# Side-chain choices for a nanobody against a HigA antidote protein

The surface covered by this nanobody was formed by helices near both ends of the target chain, together with the loops beside them. It offered a row of glutamates next to a stretch of proline, aliphatic and aromatic side chains. The target was a HigA-family addiction module antidote protein from Lactobacillaceae.

Target sequence: MAKIPLPTIGEILQEEFMIPLSISPVALSKETTISLEQIDHILHNKLIINADISQQLGQVFHVSDNYFLKLQKDINNRKW

Starting nanobody: EVQLVESGGGVVQPGGSLRLSCAASGFTISKYVMYWYRQAAGIERELIASISRRGSIYYVKSVKGRFTISRDNSENTMYLQMNSLRAEDTGLYYCATYELPWESARIRVHWGQGTLVTVSS

Structure prediction before any mutation:
Amino acid sequence: MAKIPLPTIGEILQEEFMIPLSISPVALSKETTISLEQIDHILHNKLIINADISQQLGQVFHVSDNYFLKLQKDINNRKW
Amino acid sequence: EVQLVESGGGVVQPGGSLRLSCAASGFTISKYVMYWYRQAAGIERELIASISRRGSIYYVKSVKGRFTISRDNSENTMYLQMNSLRAEDTGLYYCATYELPWESARIRVHWGQGTLVTVSS
Repeated sequence: MAKIPLPTIGEILQEEFMIPLSISPVALSKETTISLEQIDHILHNKLIINADISQQLGQVFHVSDNYFLKLQKDINNRKW
Repeated sequence: EVQLVESGGGVVQPGGSLRLSCAASGFTISKYVMYWYRQAAGIERELIASISRRGSIYYVKSVKGRFTISRDNSENTMYLQMNSLRAEDTGLYYCATYELPWESARIRVHWGQGTLVTVSS
């Protein structure tokens, strides 16, 4: 039974950040210490974003260090 | 104000077809990811299809090949063409979207009120 994630953290990262800036998963892994496998897991909602990942994503996308942590928390706290 | 209104639901025989509409106001649908969800009695809502801002389309396995999502930007309306309907497709069908204000990391989700589809033998 599928839950109602509207949207997922992976979908936001892809649709609102990576695609508009033409940053591929490979390019993102090269700009960070986050492996391509970890990025793929984030995009498919198989990996919880921690503080280090959030900080590195924030640096790449020019948002605060905890932006993606806050976003993940907001998504996870929504009623379904 | 963002508003989504579904229509086109009804009663249909197994194997039949219906076309659902999701009329949007207060925003331009081509600038947002748009979704169809359904909810059968006693079950959580489930994602069935989505269309991205650039037109990339996703379907869950249970509807792929039978349902077609589309949009008409001139009418600011999204559609779901449902073919080969089955009893298990019975439920309340919702369209939805989200907004992400860049500054706040807080998602605002907008749901329609739903349109009922009944597939009965």

All structures and outcomes here were computed, and none was checked by experiment. Residues are numbered sequentially along each chain, without an antibody numbering scheme. Each step was made on, and compared with, the best variant up to that point, called the working design.

## Around the glutamate row and target Tyr67

Step 1 made one change to the binder, Y35H, and the predicted outcome for binding was a steep decline. Tyr35 in CDR1 had rested against target Leu6 and Glu11 and hydrogen-bonded to the glutamate. The histidine variant could not be placed reliably on the target, so its contacts were unknown. Histidine is shorter than tyrosine and may have been unable to serve both partners. Tyr35 stayed.

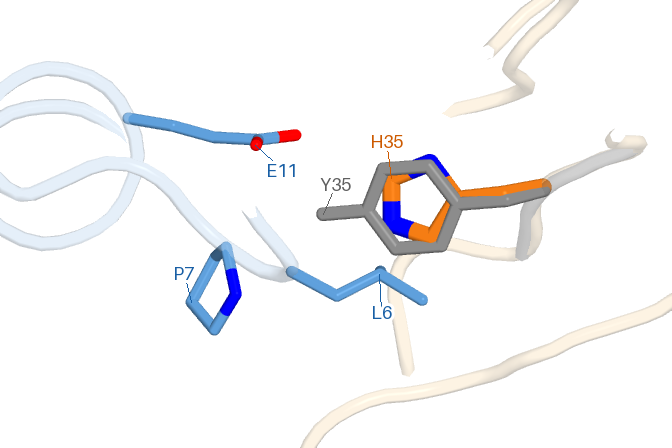
Y35H is overlaid on the earlier design's pose, with the old side chain in gray, the new one in orange, and target Leu6, Pro7 and Glu11 in blue. Dashes in these pictures mark polar contacts in a single prediction; the text counts only contacts that most of the models share.

Step 2 put A105K in the binder: likely a far poorer binder than the working design. Ala105 in CDR3 had nestled against target Tyr67, Lys70 and Leu71, and with lysine there the model settled on no dependable arrangement. A long, positive side chain plausibly lacked room and was repelled by target Lys70. The alanine was kept.

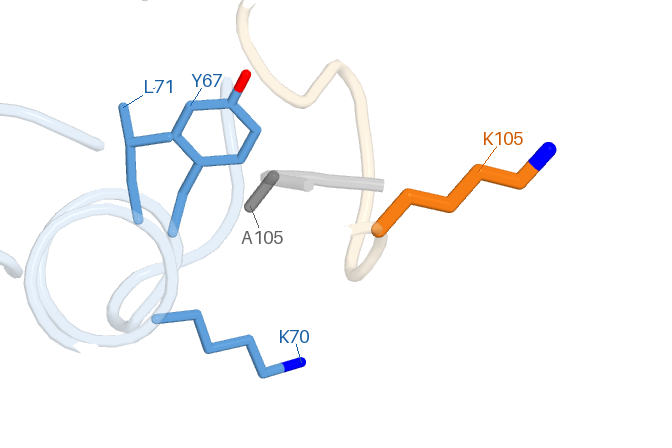
A105K is laid onto the earlier pose beside target Tyr67, Lys70 and Leu71.

In step 3, the model estimated that R53G diminished binding. Arg53 in CDR2 had formed a salt bridge with target Glu16 and a hydrogen bond to the backbone of target Glu15. The variant's position was uncertain, but glycine has no side chain to supply either interaction, which probably accounted for the loss. The swap was dropped.

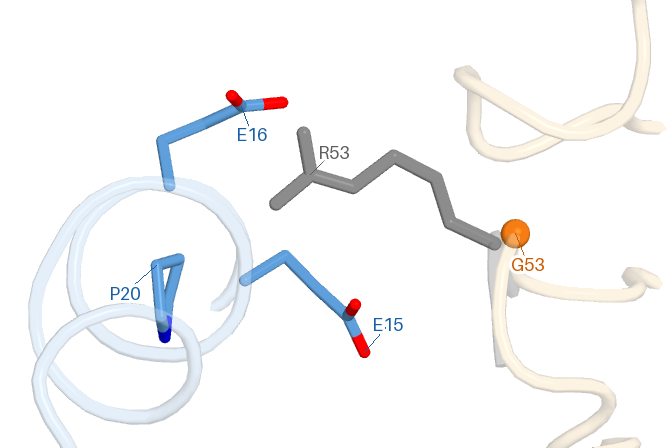
R53G is superimposed on the earlier pose with target Glu15, Glu16 and Pro20.

Under Y98R, in step 4, the predicted affinity moved sharply downward. Tyr98 in CDR3 had lain across target Pro7, Ile12 and Glu16, with a hydrogen bond to Glu16. Arginine might seem a natural partner for that glutamate, yet no trustworthy complex emerged. A flexible, charged side chain was presumably a poor substitute for a ring against proline and isoleucine. Tyr98 remained.

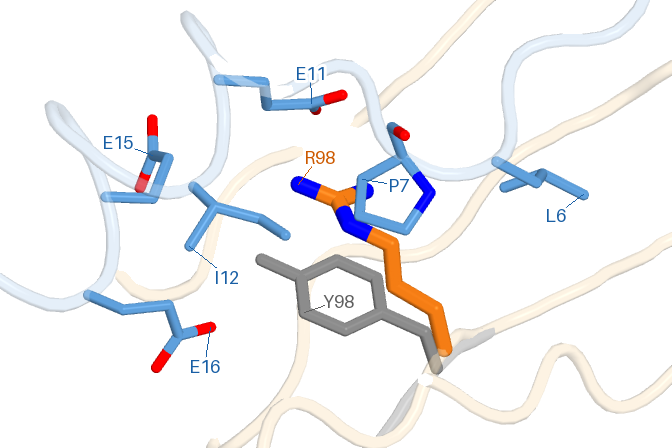
Y98R is laid onto the earlier pose among target residues including Pro7, Ile12 and Glu16.

Step 5 made a triple change, Y35Q/R53E/R54P, and the computed outcome was a large decline in binding. It removed the tyrosine on target Leu6 and Glu11, the arginine paired with target Glu16, and the arginine touching target Ile19. No reliable structure showed what replaced those contacts. Glutamate facing glutamate could have been repulsive, and proline could have bent CDR2, but the effects were inseparable. None of the swaps was kept.

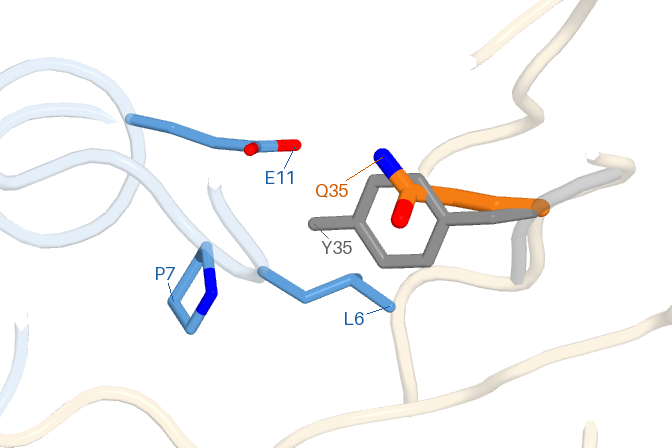
Y35Q is overlaid on the earlier pose near target Leu6, Pro7 and Glu11.

## CDR3 and the nonpolar surface

Step 6 put I107V in the binder: likely a better binder than the working design. Ile107 in CDR3 had touched target Pro7, Ile12, Leu71, Ile75 and Arg78, while its backbone hydrogen-bonded to target Asp74 and Arg78. Valine preserved the backbone bonds but packed only against Pro7 and Ile75. Reduced contact did not explain a gain, although the smaller branched side chain may have let the loop sit more comfortably. Val107 entered the working design.

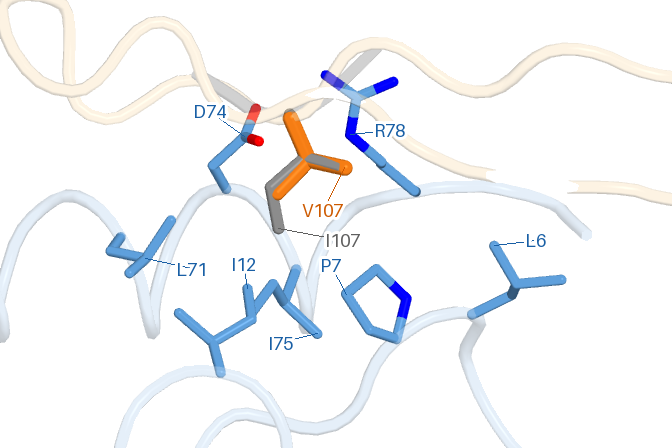
I107V is shown with target residues including Pro7, Asp74, Ile75 and Arg78.

For step 7, the model estimated that V33I/S52D/V107I weakened binding. Ile33 in CDR1 met target Glu15 as valine had. Ser52 in CDR2 had only grazed that glutamate, and aspartate put a like charge beside it. Ile107 kept the backbone bonds and packed against target Pro7 and Arg78 instead of Pro7 and Ile75, while binder Tyr35 lost its packing against target Glu11. Charge repulsion and the reversal of step 6 were both reasonable suspects, and the set was discarded.

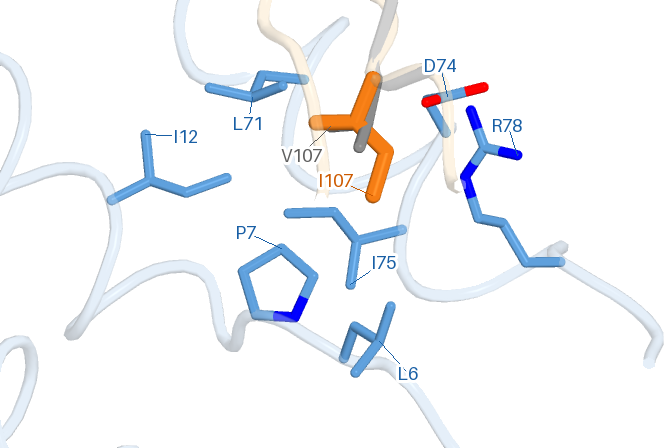
V107I appears among target residues including Pro7, Ile75 and Arg78.

Under W102R, in step 8, the modelled affinity fell. Trp102 in CDR3 had lain against target Phe17 and Val63 in the starting complex, but in the working design it merely brushed target Tyr67. Arginine reached Phe17, and binder Leu100 gained contact with target Leu71. These contacts gave no clear reason for the decline. The working design was unchanged.

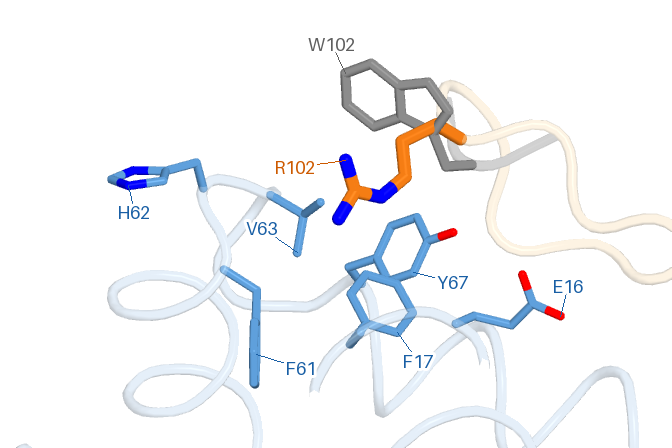
W102R is shown with target residues including Glu16, Phe17, Val63 and Tyr67.

Step 9 changed the binder by A96M, and the predicted outcome for binding was a decline. Ala96, at the base of CDR3, had hardly reached target Leu6, whereas methionine pressed against target Pro7. Binder Tyr35 gained contact with Pro7, binder Tyr37 bonded to the backbone of target Pro5, and binder Leu100 met target Leu71. However, both tyrosines lost Leu6, and binder Val107 lost Pro7. The added bulk seemed to displace useful packing nearby, so Ala96 stayed.

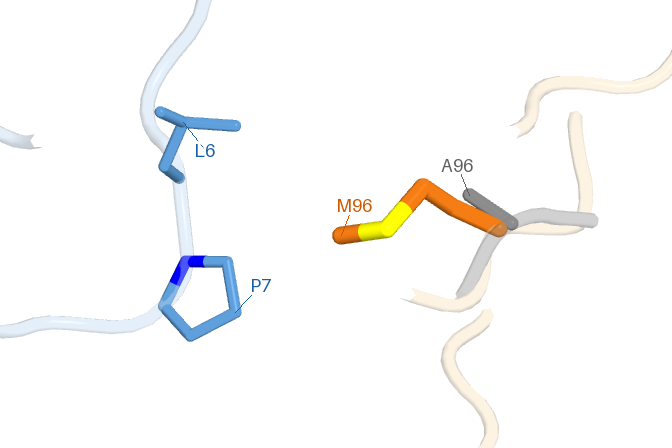
A96M is drawn next to target Leu6 and Pro7.

## CDR2 and the tip of CDR3

Step 10 put S52Y/R53K/W102R in the binder: likely a stronger binder than the working design. Where Ser52 had scarcely met target Glu15, tyrosine packed against target Glu11 and Glu15 and hydrogen-bonded to Glu11. Lys53 maintained the salt bridge to target Glu16 and bonded to Glu15 through its own backbone, whereas arginine had bonded to the glutamate's backbone. Arg102, like the tryptophan, only skimmed target Tyr67.

Tyrosine can suit a glutamate row because its ring covers the side-chain carbons while its hydroxyl donates to a carboxylate. This step alone could not assign credit, though, and all three swaps were carried forward.

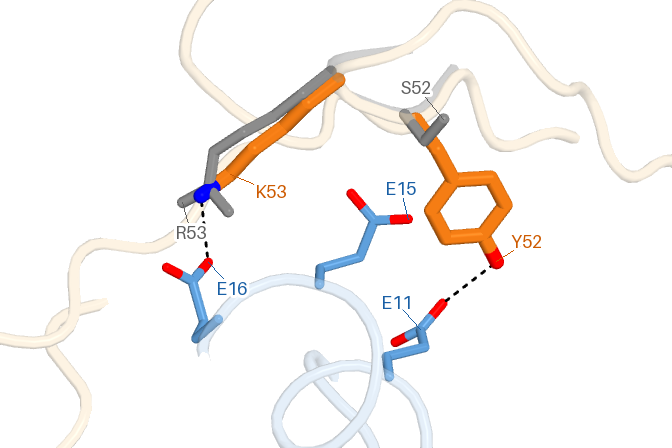
S52Y and R53K are shown with target Glu11, Glu15 and Glu16.

In step 11, the model estimated that K53R reduced binding. Arginine still paired with target Glu16, but the hydrogen bond from the binder's backbone to target Glu15 gave way to one involving that glutamate's backbone. This reversal isolated position 53 and favored lysine, which was retained. Since both residues are positive, the difference probably lay in geometry.

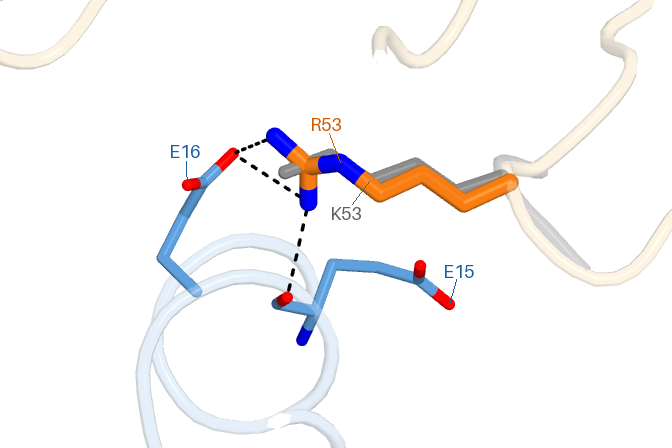
K53R is drawn beside target Glu15 and Glu16.

Under P101L, in step 12, the predicted affinity moved upward. Neither proline nor leucine at this CDR3 position made lasting contact with the target. On either side, however, binder Leu100 gained target Leu71 and binder Arg102 formed a salt bridge with target Glu16, while binder Ala105 lost Leu71. Removing proline's backbone constraint may have let the loop position its other side chains better. Leu101 joined the working design.

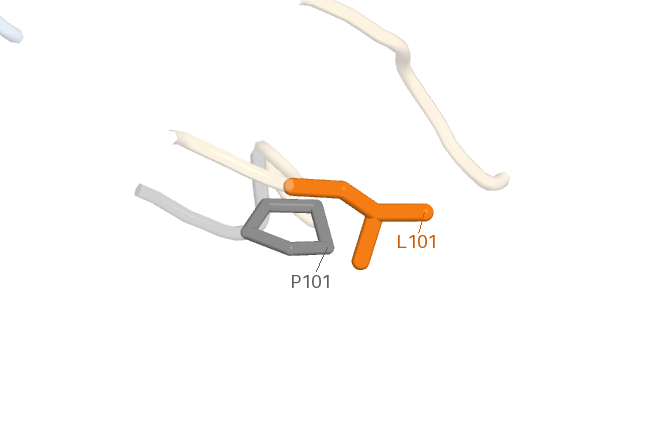
P101L is shown alone, with no target residue near enough to be drawn.

## From target Leu6 along the glutamate row

Step 13 made the change Y35R, and the computed outcome for binding was a decline. Arginine formed a salt bridge with target Glu11 but gave up the tyrosine's packing against target Leu6 and Glu11. Binder Lys53 also lost its backbone bond to target Glu15, although binder Ala105 regained target Leu71. Charge pairing apparently could not replace a ring that both packed and hydrogen-bonded, so Tyr35 was kept.

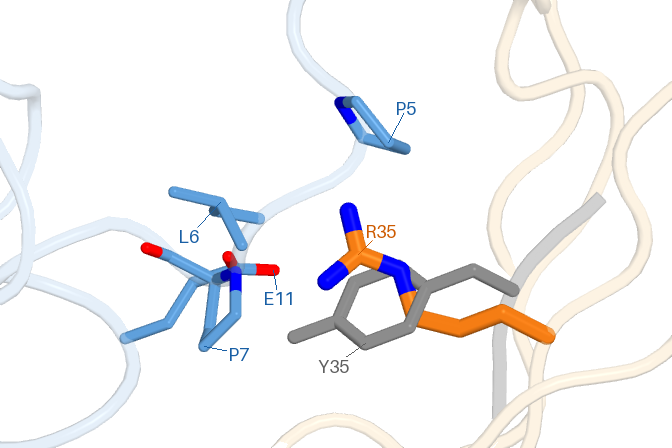
Y35R appears with target Pro5, Leu6, Pro7 and Glu11.

Step 14 put V33I/Y35T/R102Y in the binder: likely a poorer binder than the working design. Ile33 touched target Glu11 as well as Glu15, while Thr35 held target Leu6 but lost Glu11. Tyr102 kept a backbone bond to target Tyr67 and lay against target Phe17 and Val63, giving up arginine's salt bridge to target Glu16 and hydrogen bond to that residue's backbone.

Elsewhere, binder Tyr37 bonded to the backbone of target Leu6, and binder Leu47 and Tyr98 met target Ile4 and Leu6, respectively. Binder Lys53 lost its backbone bond to Glu15. The new contacts seemingly did not repay the lost glutamate bonds, though no single swap could be blamed. The set was dropped.

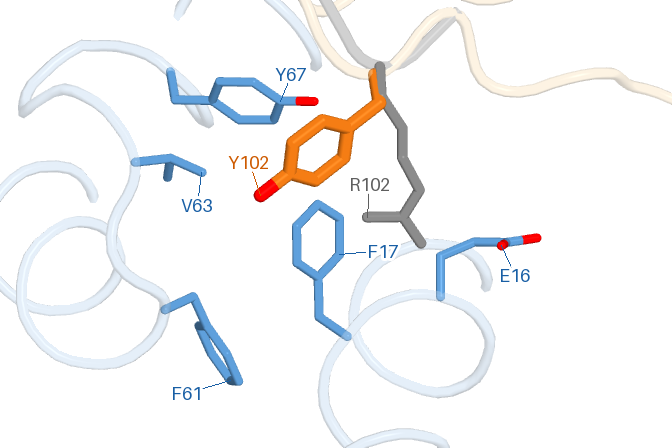
R102Y is shown with target Glu16, Phe17, Phe61, Val63 and Tyr67.

For step 15, the model estimated that Y52N/R106S/V109L diminished binding. Asn52 only grazed target Glu15, losing the tyrosine's packing and its bond to target Glu11. In CDR3, Ser106 touched target Asp74 as arginine had, and Leu109 reached target Arg78 in addition to Leu6. Binder Arg54 gained a salt bridge to Glu15 and binder Leu100 met target Ile12, but binder Lys53 lost its backbone bond to Glu15. Losing Tyr52 was a plausible cause, although it was not tested alone. The working design stood.

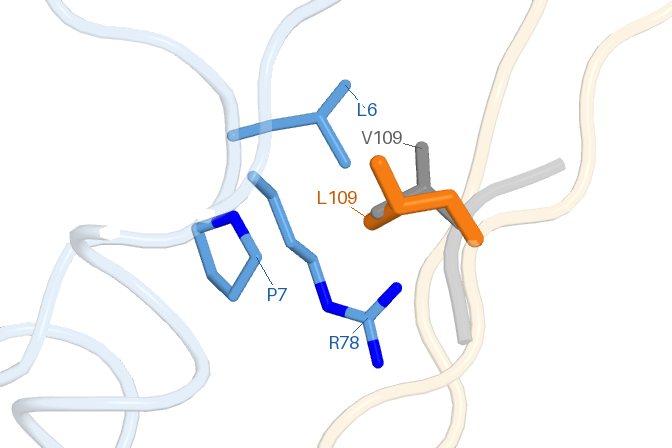
V109L is drawn beside target Leu6, Pro7 and Arg78.

Under Y98F, in step 16, the expected affinity stayed about level. Phenylalanine kept the packing against target Pro7 and Ile12 and added target Leu6, while losing both the contact and the hydrogen bond with target Glu16. Together with step 4, this suggested that the ring mattered more than its hydroxyl. Tyr98 remained in place.

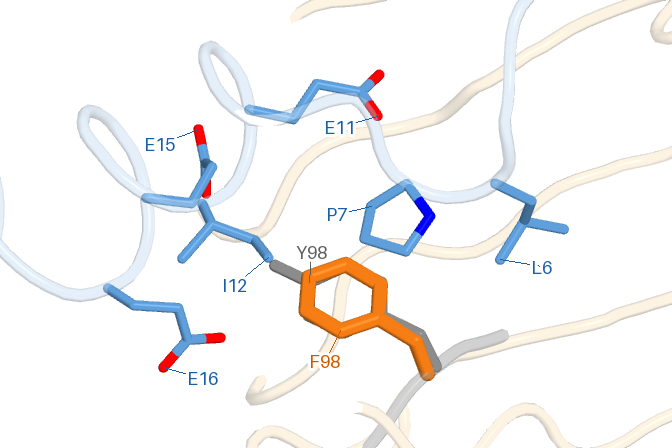
Y98F appears among target residues including Leu6, Pro7, Ile12 and Glu16.

## The interface as a whole

The best design of the series came from step 12. It carried S52Y/R53K/P101L/W102R/I107V and was predicted to bind far better than the start, with a confidently modelled interface.

Final nanobody: EVQLVESGGGVVQPGGSLRLSCAASGFTISKYVMYWYRQAAGIERELIASIYKRGSIYYVKSVKGRFTISRDNSENTMYLQMNSLRAEDTGLYYCATYELLRESARVRVHWGQGTLVTVSS

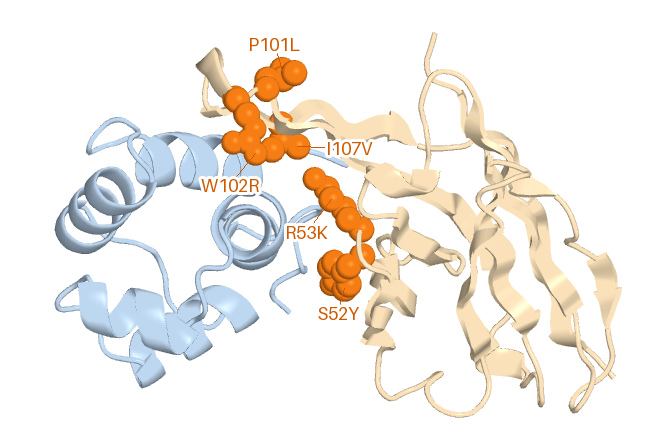
The whole final complex is shown with the target in pale blue, the binder in pale orange, and side chains that differ from the start as orange spheres.

Along the target's glutamate row, the predictions favored a mixture of aromatic hydrogen-bond donors and positive charges. Binder Tyr35 and Tyr52 engaged target Glu11, while binder Lys53 and Arg102 paired with target Glu16. Support for Tyr52 came only from combined swaps. Arg102 appeared to depend on its surroundings, since it was unfavorable alone and formed its salt bridge only after leucine replaced binder Pro101.

On the nonpolar surface, the predictions favored an aromatic ring at binder position 98, small alanines at 96 and 105, and valine at 107, whose backbone bonded to target Asp74 and Arg78. Binder Leu100 covered target Phe17 and Leu71, and framework Tyr37 and Trp111 covered target Leu6 and Trp80, although those three binder positions were never varied.

The predictions argued against long side chains at binder positions 96 and 105, against stripping the positive side chain from 53, and against trading the rings at 35 or 98 for arginine, even with a glutamate close by. Acidic residues in CDR2 also looked worth avoiding, though they were tried only alongside other swaps.